Student: The target is a bacterial toxin of the RelE/ParE family, from a type II toxin-antitoxin system. Where is our nanobody modelled to sit?

Target sequence: MPFEIILAPEANADLRGIRAFHRAEILGAIDSHLQYAPTNLSRSRIKRLRLIDSPAYRLRVGDYRVYYDVNDDAQTVNILRVIHKGDSARYLGEAGGDA

Starting nanobody: QVQLVESGGGLVQAGGSLRLSCAASGRTLSTYTIGWFRQAQGKEREFVATIPLAFGDTYYTNSVKGRFTISRDDATNTVYLQMNSLKPEDTAIYYCAARRLLSARGADRPDSYDYWGQGTQVTVSS

This is the structural model for those sequences.
Amino acid sequence: MPFEIILAPEANADLRGIRAFHRAEILGAIDSHLQYAPTNLSRSRIKRLRLIDSPAYRLRVGDYRVYYDVNDDAQTVNILRVIHKGDSARYLGEAGGDA
Amino acid sequence: QVQLVESGGGLVQAGGSLRLSCAASGRTLSTYTIGWFRQAQGKEREFVATIPLAFGDTYYTNSVKGRFTISRDDATNTVYLQMNSLKPEDTAIYYCAARRLLSARGADRPDSYDYWGQGTQVTVSS
Repeated sequence: MPFEIILAPEANADLRGIRAFHRAEILGAIDSHLQYAPTNLSRSRIKRLRLIDSPAYRLRVGDYRVYYDVNDDAQTVNILRVIHKGDSARYLGEAGGDA
Repeated sequence: QVQLVESGGGLVQAGGSLRLSCAASGRTLSTYTIGWFRQAQGKEREFVATIPLAFGDTYYTNSVKGRFTISRDDATNTVYLQMNSLKPEDTAIYYCAARRLLSARGADRPDSYDYWGQGTQVTVSS
């Protein structure tokens, strides 16, 4: 069964601030890669983030990073943030503490 | 697992207006693309209008463009279809549907929608 994708309010706001062309690319990648196999790690596309409890995963889409958690029991993918690569280190350094 | 219930259908004279509502329970509609489809007797279900995620553009089939307006109210978890200048050819059962795919590509296709309401009848008399 496919996973249900849930956009957190912060991720929705992130997407609203991204130009329409890039937003469409990001949404298409989420549909393509996270609906059925959100934990299927790849060389560059899907990575597990082991240093923090959340976000647990990152999907790369061009210059953007989609940070998400997976709940296997609920069959959901919770998209937490969509961050430009230039801001990723700051976000990850603050994750878990300052949500 | 979202449940959808349409309301607002009925009998109206040509040139009149109706407003359909699609109320959701189980999950918030803000993460779904919502579409309206209709099915006239003896015909296939056809696309009417779609409203993607809150930041996406609305789309309409050509025959309703300019007459129908789709909108959403996330506070009440409801999507509306305002139907103006109704014609007898608009007579159909109208269905609300929710789509788990986030991309707008293919949102005019019924087979890309995962949850469906039971429908509400709209009848436009001449």

Tutor: The site spans a target strand, Glu4 to Leu7, and a helical surface where Leu15, Leu27 and Ile30 lie among charged Arg16, Arg23 and Asp31. All structures and binding effects here are computed, not measured, and may be mistaken. Numbering is sequential along each chain and follows no antibody scheme.

Student: What does R27I+L101G+S103R do to the starting nanobody?

Tutor: Predicted affinity is much lower. Originally, binder Arg27 forms a salt bridge with target Glu4, while binder Leu101 and the Ser103 backbone meet target Asp31. The variant cannot be placed reliably, so losing the bridge and the leucine's packing is only a plausible cause.

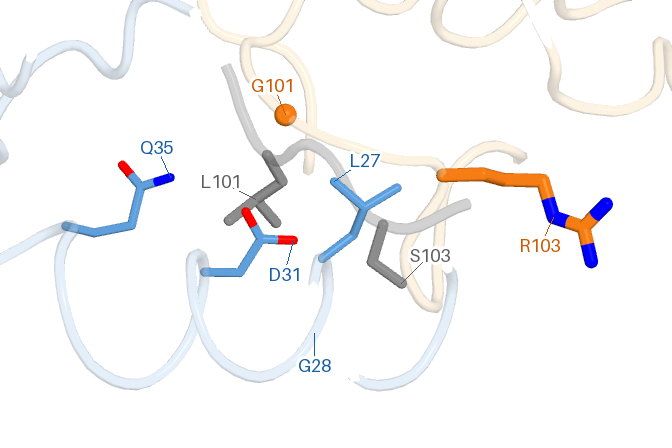
S103R and L101G are overlaid on the earlier pose near target Leu27, Asp31 and Gln35, with old side chains gray, new ones orange and target residues blue. Throughout, dashed lines are the polar contacts of just the one model drawn; the description keeps to bonds found in a majority of the models.

Student: What about Y32F+L53E+L102M?

Tutor: The predicted effect is negative. Binder Tyr32 loses the hydroxyl that probably supplies its hydrogen bond to target Glu4, and both replaced leucines had rested against target Leu27. A charge beside that greasy residue may be costly, but there is no dependable pose to check.

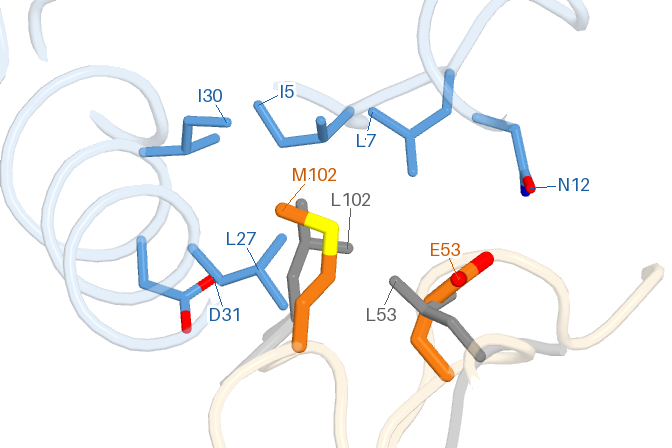
L102M and L53E are shown with target Ile5, Leu7, Leu27 and Ile30.

Student: And R100I alone?

Tutor: Predicted affinity is lower. Binder Arg100 lies against target Pro2, whereas isoleucine bonds through its backbone to target Gln35. Binder Leu102 gains packing with target Asp31 and binder Phe55 leaves target Asn12, apparently a poor exchange overall.

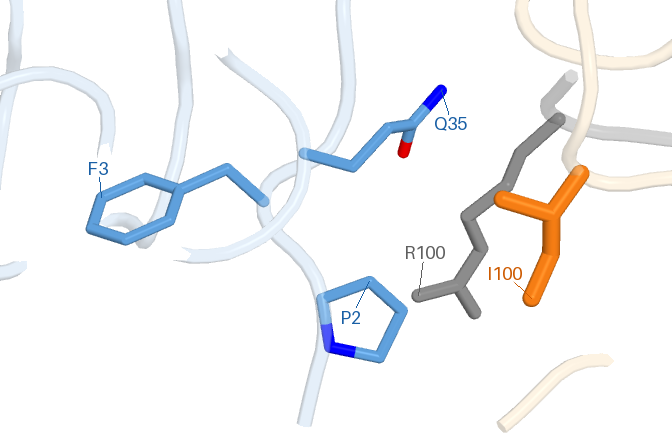
R100I appears beside target Pro2, Phe3 and Gln35.

Student: How does R27Y+R100L fare?

Tutor: It has a strongly negative predicted effect. The binder gives up the arginines that met target Glu4 and Pro2, and its placement becomes uncertain. Tyrosine cannot replace a salt bridge, though either substitution could be responsible.

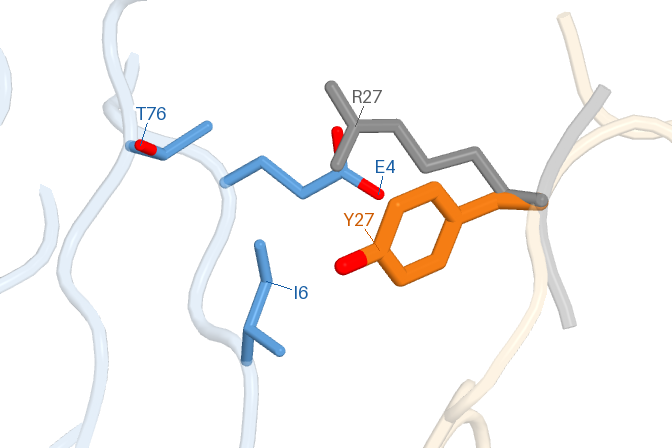
R27Y is shown with target Glu4, Ile6 and Thr76.

Student: What happens with Y32H+F55L+L101R?

Tutor: Predicted affinity is far lower, so the start remains the running best. There, binder Phe55 nestles among target Asn12, Leu15, Arg16, Arg23 and Leu27. Leucine may fill that space less well, but the variant has no trustworthy pose, and the other substitutions could contribute.

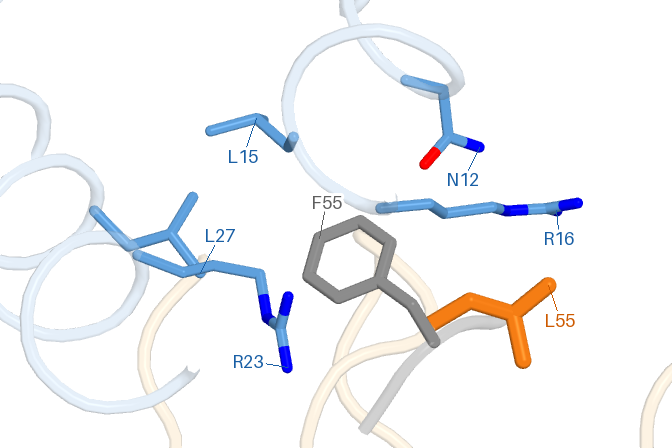
F55L is drawn among target Asn12, Leu15, Arg16, Arg23 and Leu27.

Student: And T33W+R105K?

Tutor: The predicted effect is positive, making this the running best. Neither position touches the target steadily, before or after, and binder Thr31 loses its packing against target Ile6. The contacts do not explain the gain.

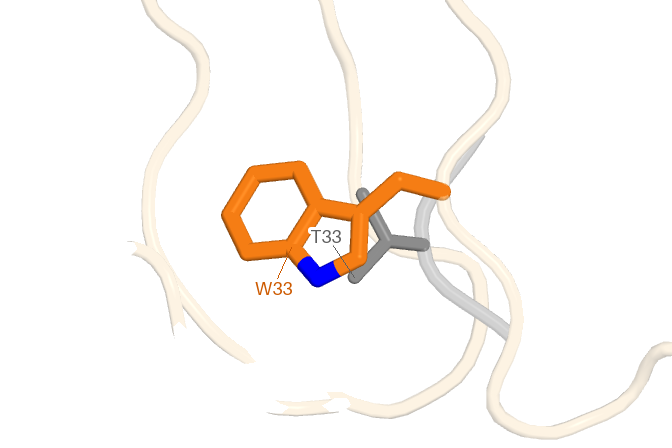
T33W is shown with no target residue near enough to draw.

Student: What does Y32H do on that background?

Tutor: Predicted affinity is higher, and the substitution is kept. Binder Tyr32 engaged target Glu4; histidine instead hydrogen-bonds to the backbone of target Ile5. Binder Leu29 and Ser30 now rest against target Ile6 and Glu4 respectively, although binder Leu102 loses target Ile5. The smaller ring may let CDR1 settle along the strand. Its earlier companions evidently masked a useful substitution, unless the new background matters.

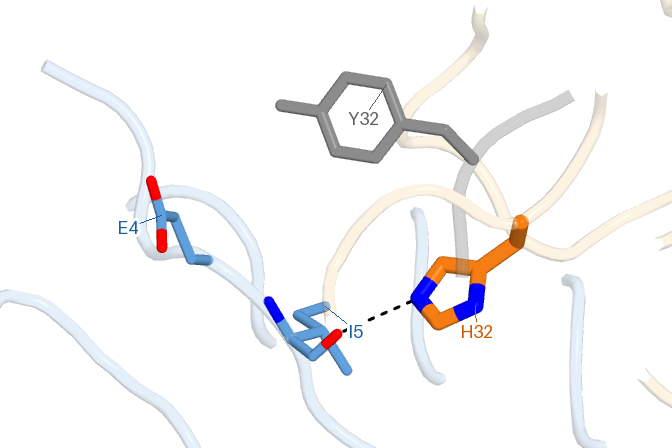
Y32H appears beside target Glu4 and Ile5.

Student: What about D57E+P110E?

Tutor: Predicted affinity is essentially unchanged, so neither is carried forward. That fits the absence of lasting target contacts at either position, old or new.

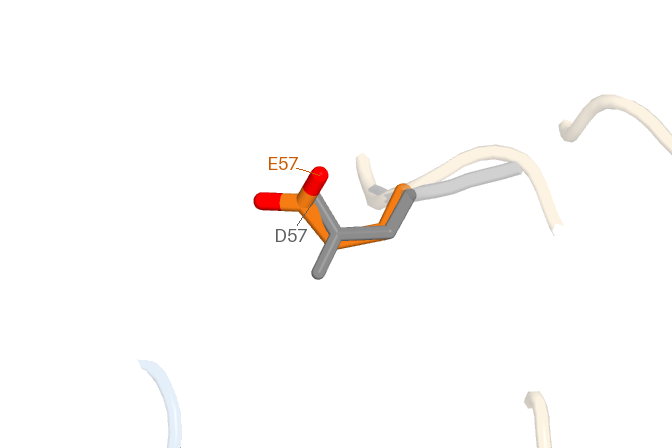
D57E is shown with no target residue within drawing range.

Student: And L29I+L102F?

Tutor: The predicted effect is strongly negative. In the running best, binder Leu29 touches target Ile6, and binder Leu102 fits against target Leu7, Leu27 and Ile30. Both replacements stay hydrophobic, so shape may be the problem, though no reliable pose shows whether the ring crowds that patch.

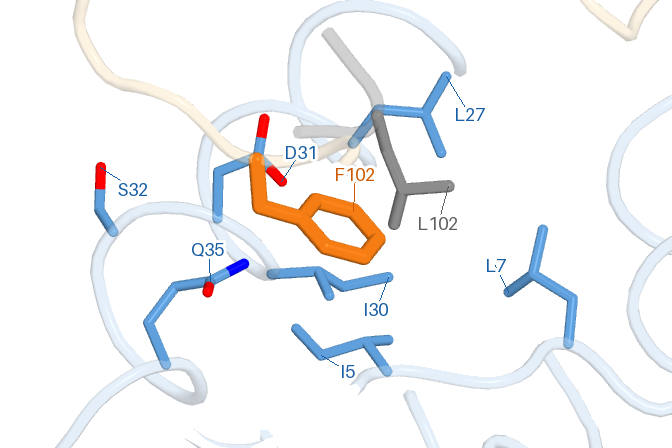
L102F is overlaid on the earlier pose near target Ile5, Leu7, Leu27 and Ile30.

Student: How does P52L+D57E+R100L compare?

Tutor: It gives higher predicted affinity and becomes the running best. Binder Leu52 grazes target Leu27, and binder Glu57 gains a salt bridge with target Arg23. Binder Leu100 leans on target Glu4, replacing arginine's contacts with target Pro2, Phe3 and Gln35, while binder Leu102 regains target Ile5. Glutamate's longer reach may help, but D57E made no bridge earlier, so the credit belongs to the combination.

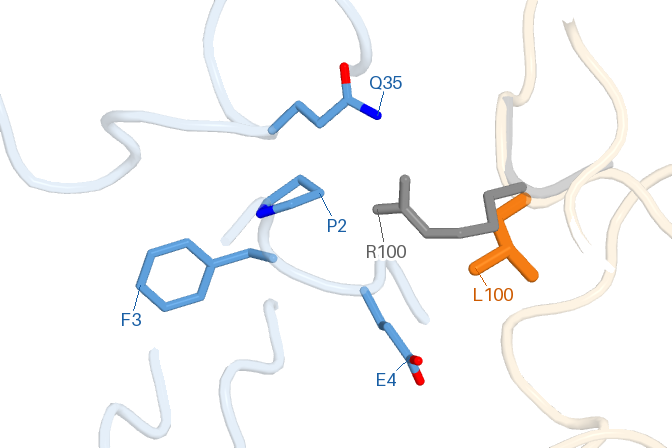
R100L is shown with target Pro2, Phe3, Glu4 and Gln35.

Student: What comes of L52Y+A54P+L101F?

Tutor: Lower predicted affinity. Binder Phe101 reaches target Gln35 as well as Asp31, and binder Pro54 keeps the backbone bond to target Arg16. However, binder Phe55 loses target Leu7 and Leu27, and binder Leu100 loses target Glu4. Reshaping CDR2 may unseat its phenylalanine.

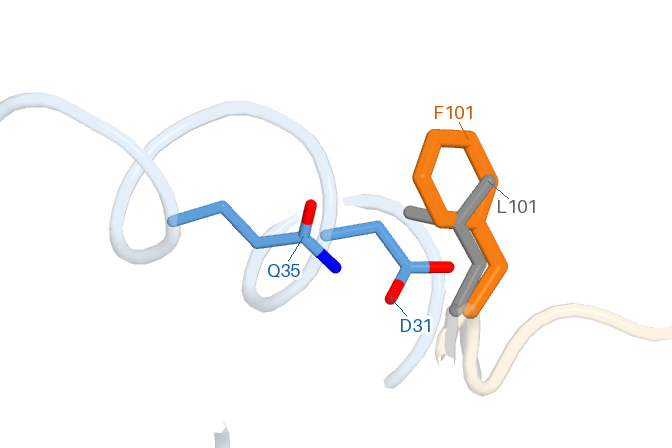
L101F appears beside target Asp31 and Gln35.

Student: And L29Y+F55W+S103A?

Tutor: The predicted effect is negative. Binder Tyr29 and Ala103 preserve the old contacts, but Trp55 no longer touches target Leu7 or Leu27. The binder's neighbouring bonds to target Arg16 and Arg23 also disappear, suggesting that the larger ring fits poorly.

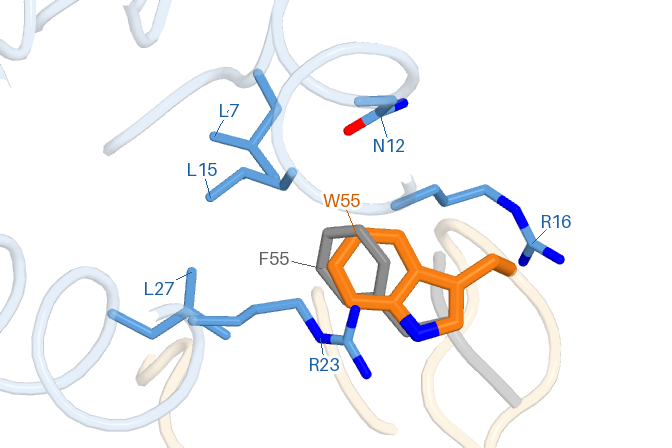
F55W is drawn among target Leu7, Leu15, Arg16, Arg23 and Leu27.

Student: What does S103R do by itself?

Tutor: Predicted affinity stays about level, and serine is retained. Arginine keeps the backbone bond to target Asp31, adding a salt bridge there and hydrogen bonds to target Gly28 and Ser32. Binder Leu100 and Leu102 lose packing against target Glu4 and Ile5, which may cancel the benefit.

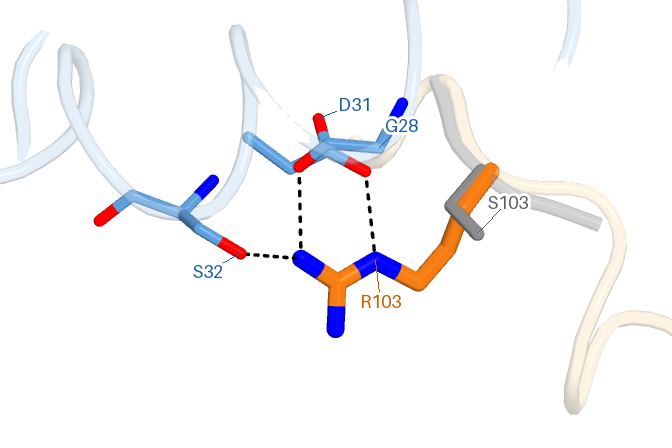
S103R is shown with target Gly28, Asp31 and Ser32.

Student: What about H32M+L100Y?

Tutor: Predicted affinity is much lower. Methionine drops histidine's bond to the target Ile5 backbone, and binder Tyr100 meets target Pro2 instead of Glu4. The nanobody shifts, taking its Leu29 and Ser30 off the strand. New contacts from binder Arg27 and Thr31 apparently cannot compensate.

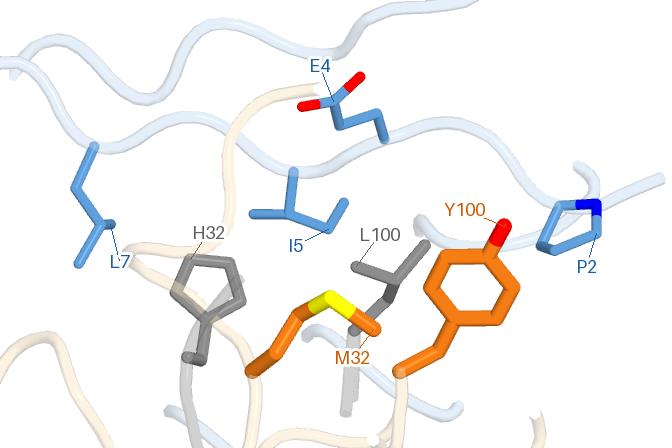
L100Y and H32M appear with target Pro2, Glu4, Ile5 and Leu7.

Student: And L101Y+Y115S?

Tutor: That pair has a large negative predicted effect. Binder Tyr101 adds packing against target Gln35, while Ser115 on the binder loses tyrosine's faint touch on target Glu4. Again the pose moves and binder Leu29 and Ser30 lose their strand contacts, which may outweigh the local gain.

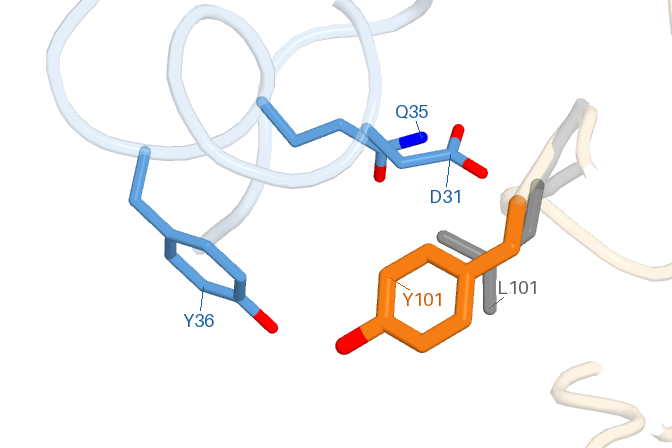
L101Y is shown beside target Asp31, Gln35 and Tyr36.

Student: How does L100N fare?

Tutor: Predicted affinity is far lower. Asparagine trades leucine's packing against target Glu4 for hydrogen bonds to target Gln35 and the Phe3 backbone, and binder Leu29 and Ser30 disengage. Polar groups must shed water to bond, so such new bonds may repay little of what is lost.

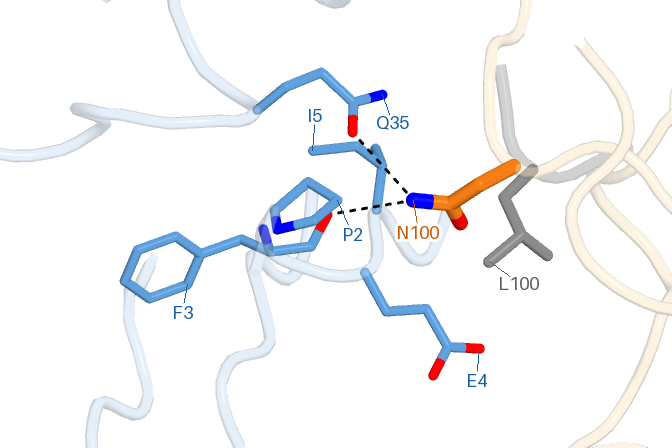
L100N appears with target Phe3, Glu4 and Gln35.

Student: What if H32Y restores the tyrosine?

Tutor: The predicted effect is strongly negative. Tyrosine also bonds to the target Ile5 backbone and even packs against that residue, but the nanobody shifts and its Leu29 and Ser30 lose their hold. Together with Y32H, this suggests that histidine's size suits the surrounding loop.

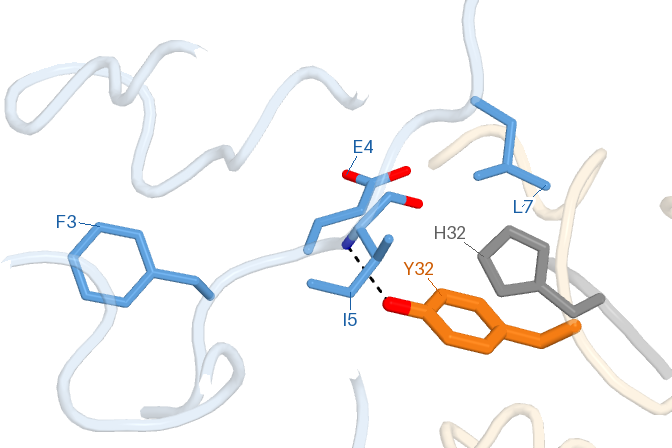
H32Y is drawn with target Phe3, Glu4, Ile5 and Leu7.

Student: And S30I+L52N+F55P?

Tutor: Predicted affinity ends up much lower. Isoleucine lacks the hydroxyl binder Ser30 offers target Glu4, and proline is unlikely to cover the patch beneath binder Phe55. With the variant's placement unresolved, those explanations are tentative.

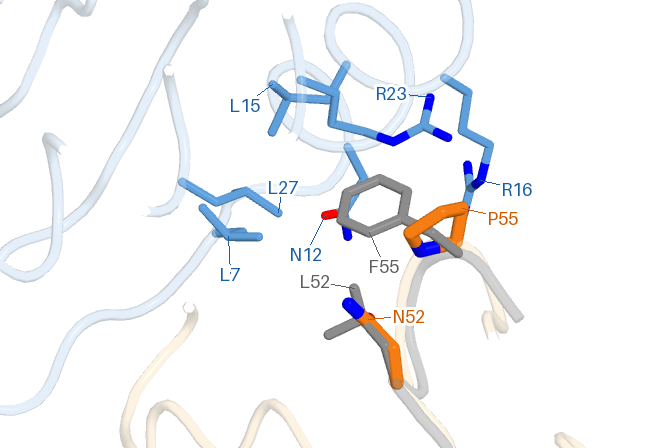
F55P and L52N are overlaid on the earlier pose near target Leu7, Leu15, Arg16, Arg23 and Leu27.

Student: What does F55D do?

Tutor: Its predicted effect is strongly negative. Phenylalanine contacts target Leu7, Leu15, Arg16, Arg23 and Leu27; aspartate keeps only Arg16, and binder Glu57 loses its salt bridge. Despite the arginines, this patch seems to favor a broad nonpolar face over a small opposite charge.

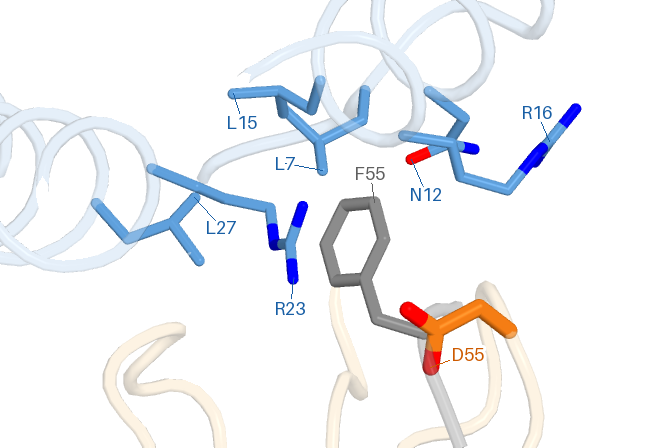
F55D is shown among target Leu7, Leu15, Arg16, Arg23 and Leu27.

Student: Which design is best overall?

Tutor: The one carrying Y32H+T33W+P52L+D57E+R100L+R105K, with a confidently modelled interface and much higher predicted affinity than the start.

Its sequence: QVQLVESGGGLVQAGGSLRLSCAASGRTLSTHWIGWFRQAQGKEREFVATILLAFGETYYTNSVKGRFTISRDDATNTVYLQMNSLKPEDTAIYYCAARLLLSAKGADRPDSYDYWGQGTQVTVSS

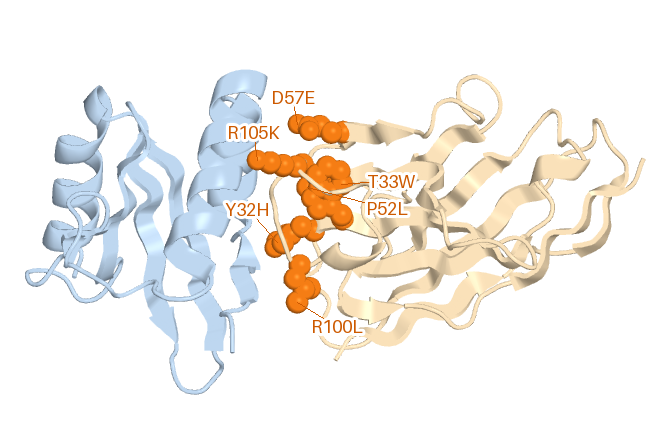
The whole final complex shows the target in pale blue and the binder in pale orange, with side chains that differ from the start as orange spheres.

Student: So what does this target want from a binder?

Tutor: The predictions favor a hydrophobic centre, with binder Phe55 among the target's leucines and arginines, and binder Leu102 against target Ile5, Leu7, Leu27 and Ile30. Along the strand, they favor binder His32 bonding to the target Ile5 backbone, binder Leu29 on target Ile6, and the binder's small polar Ser30 and nonpolar Leu100 at target Glu4.

Around that centre, binder Glu57 pairs with target Arg23 and the binder's Ala54 backbone bonds to target Arg16. Target Asp31 takes packing from binder Leu101 and backbone bonds from binder positions 102 and 103, the latter tolerating arginine.

The predictions disfavor aspartate at binder position 55, asparagine or isoleucine at 100, and tyrosine at 32. Other replacements at 55 and 102 also fare poorly, though only seen in combinations. Above all, they disfavor new contacts that come at the cost of the hold that binder Leu29 and Ser30 have on the target's strand.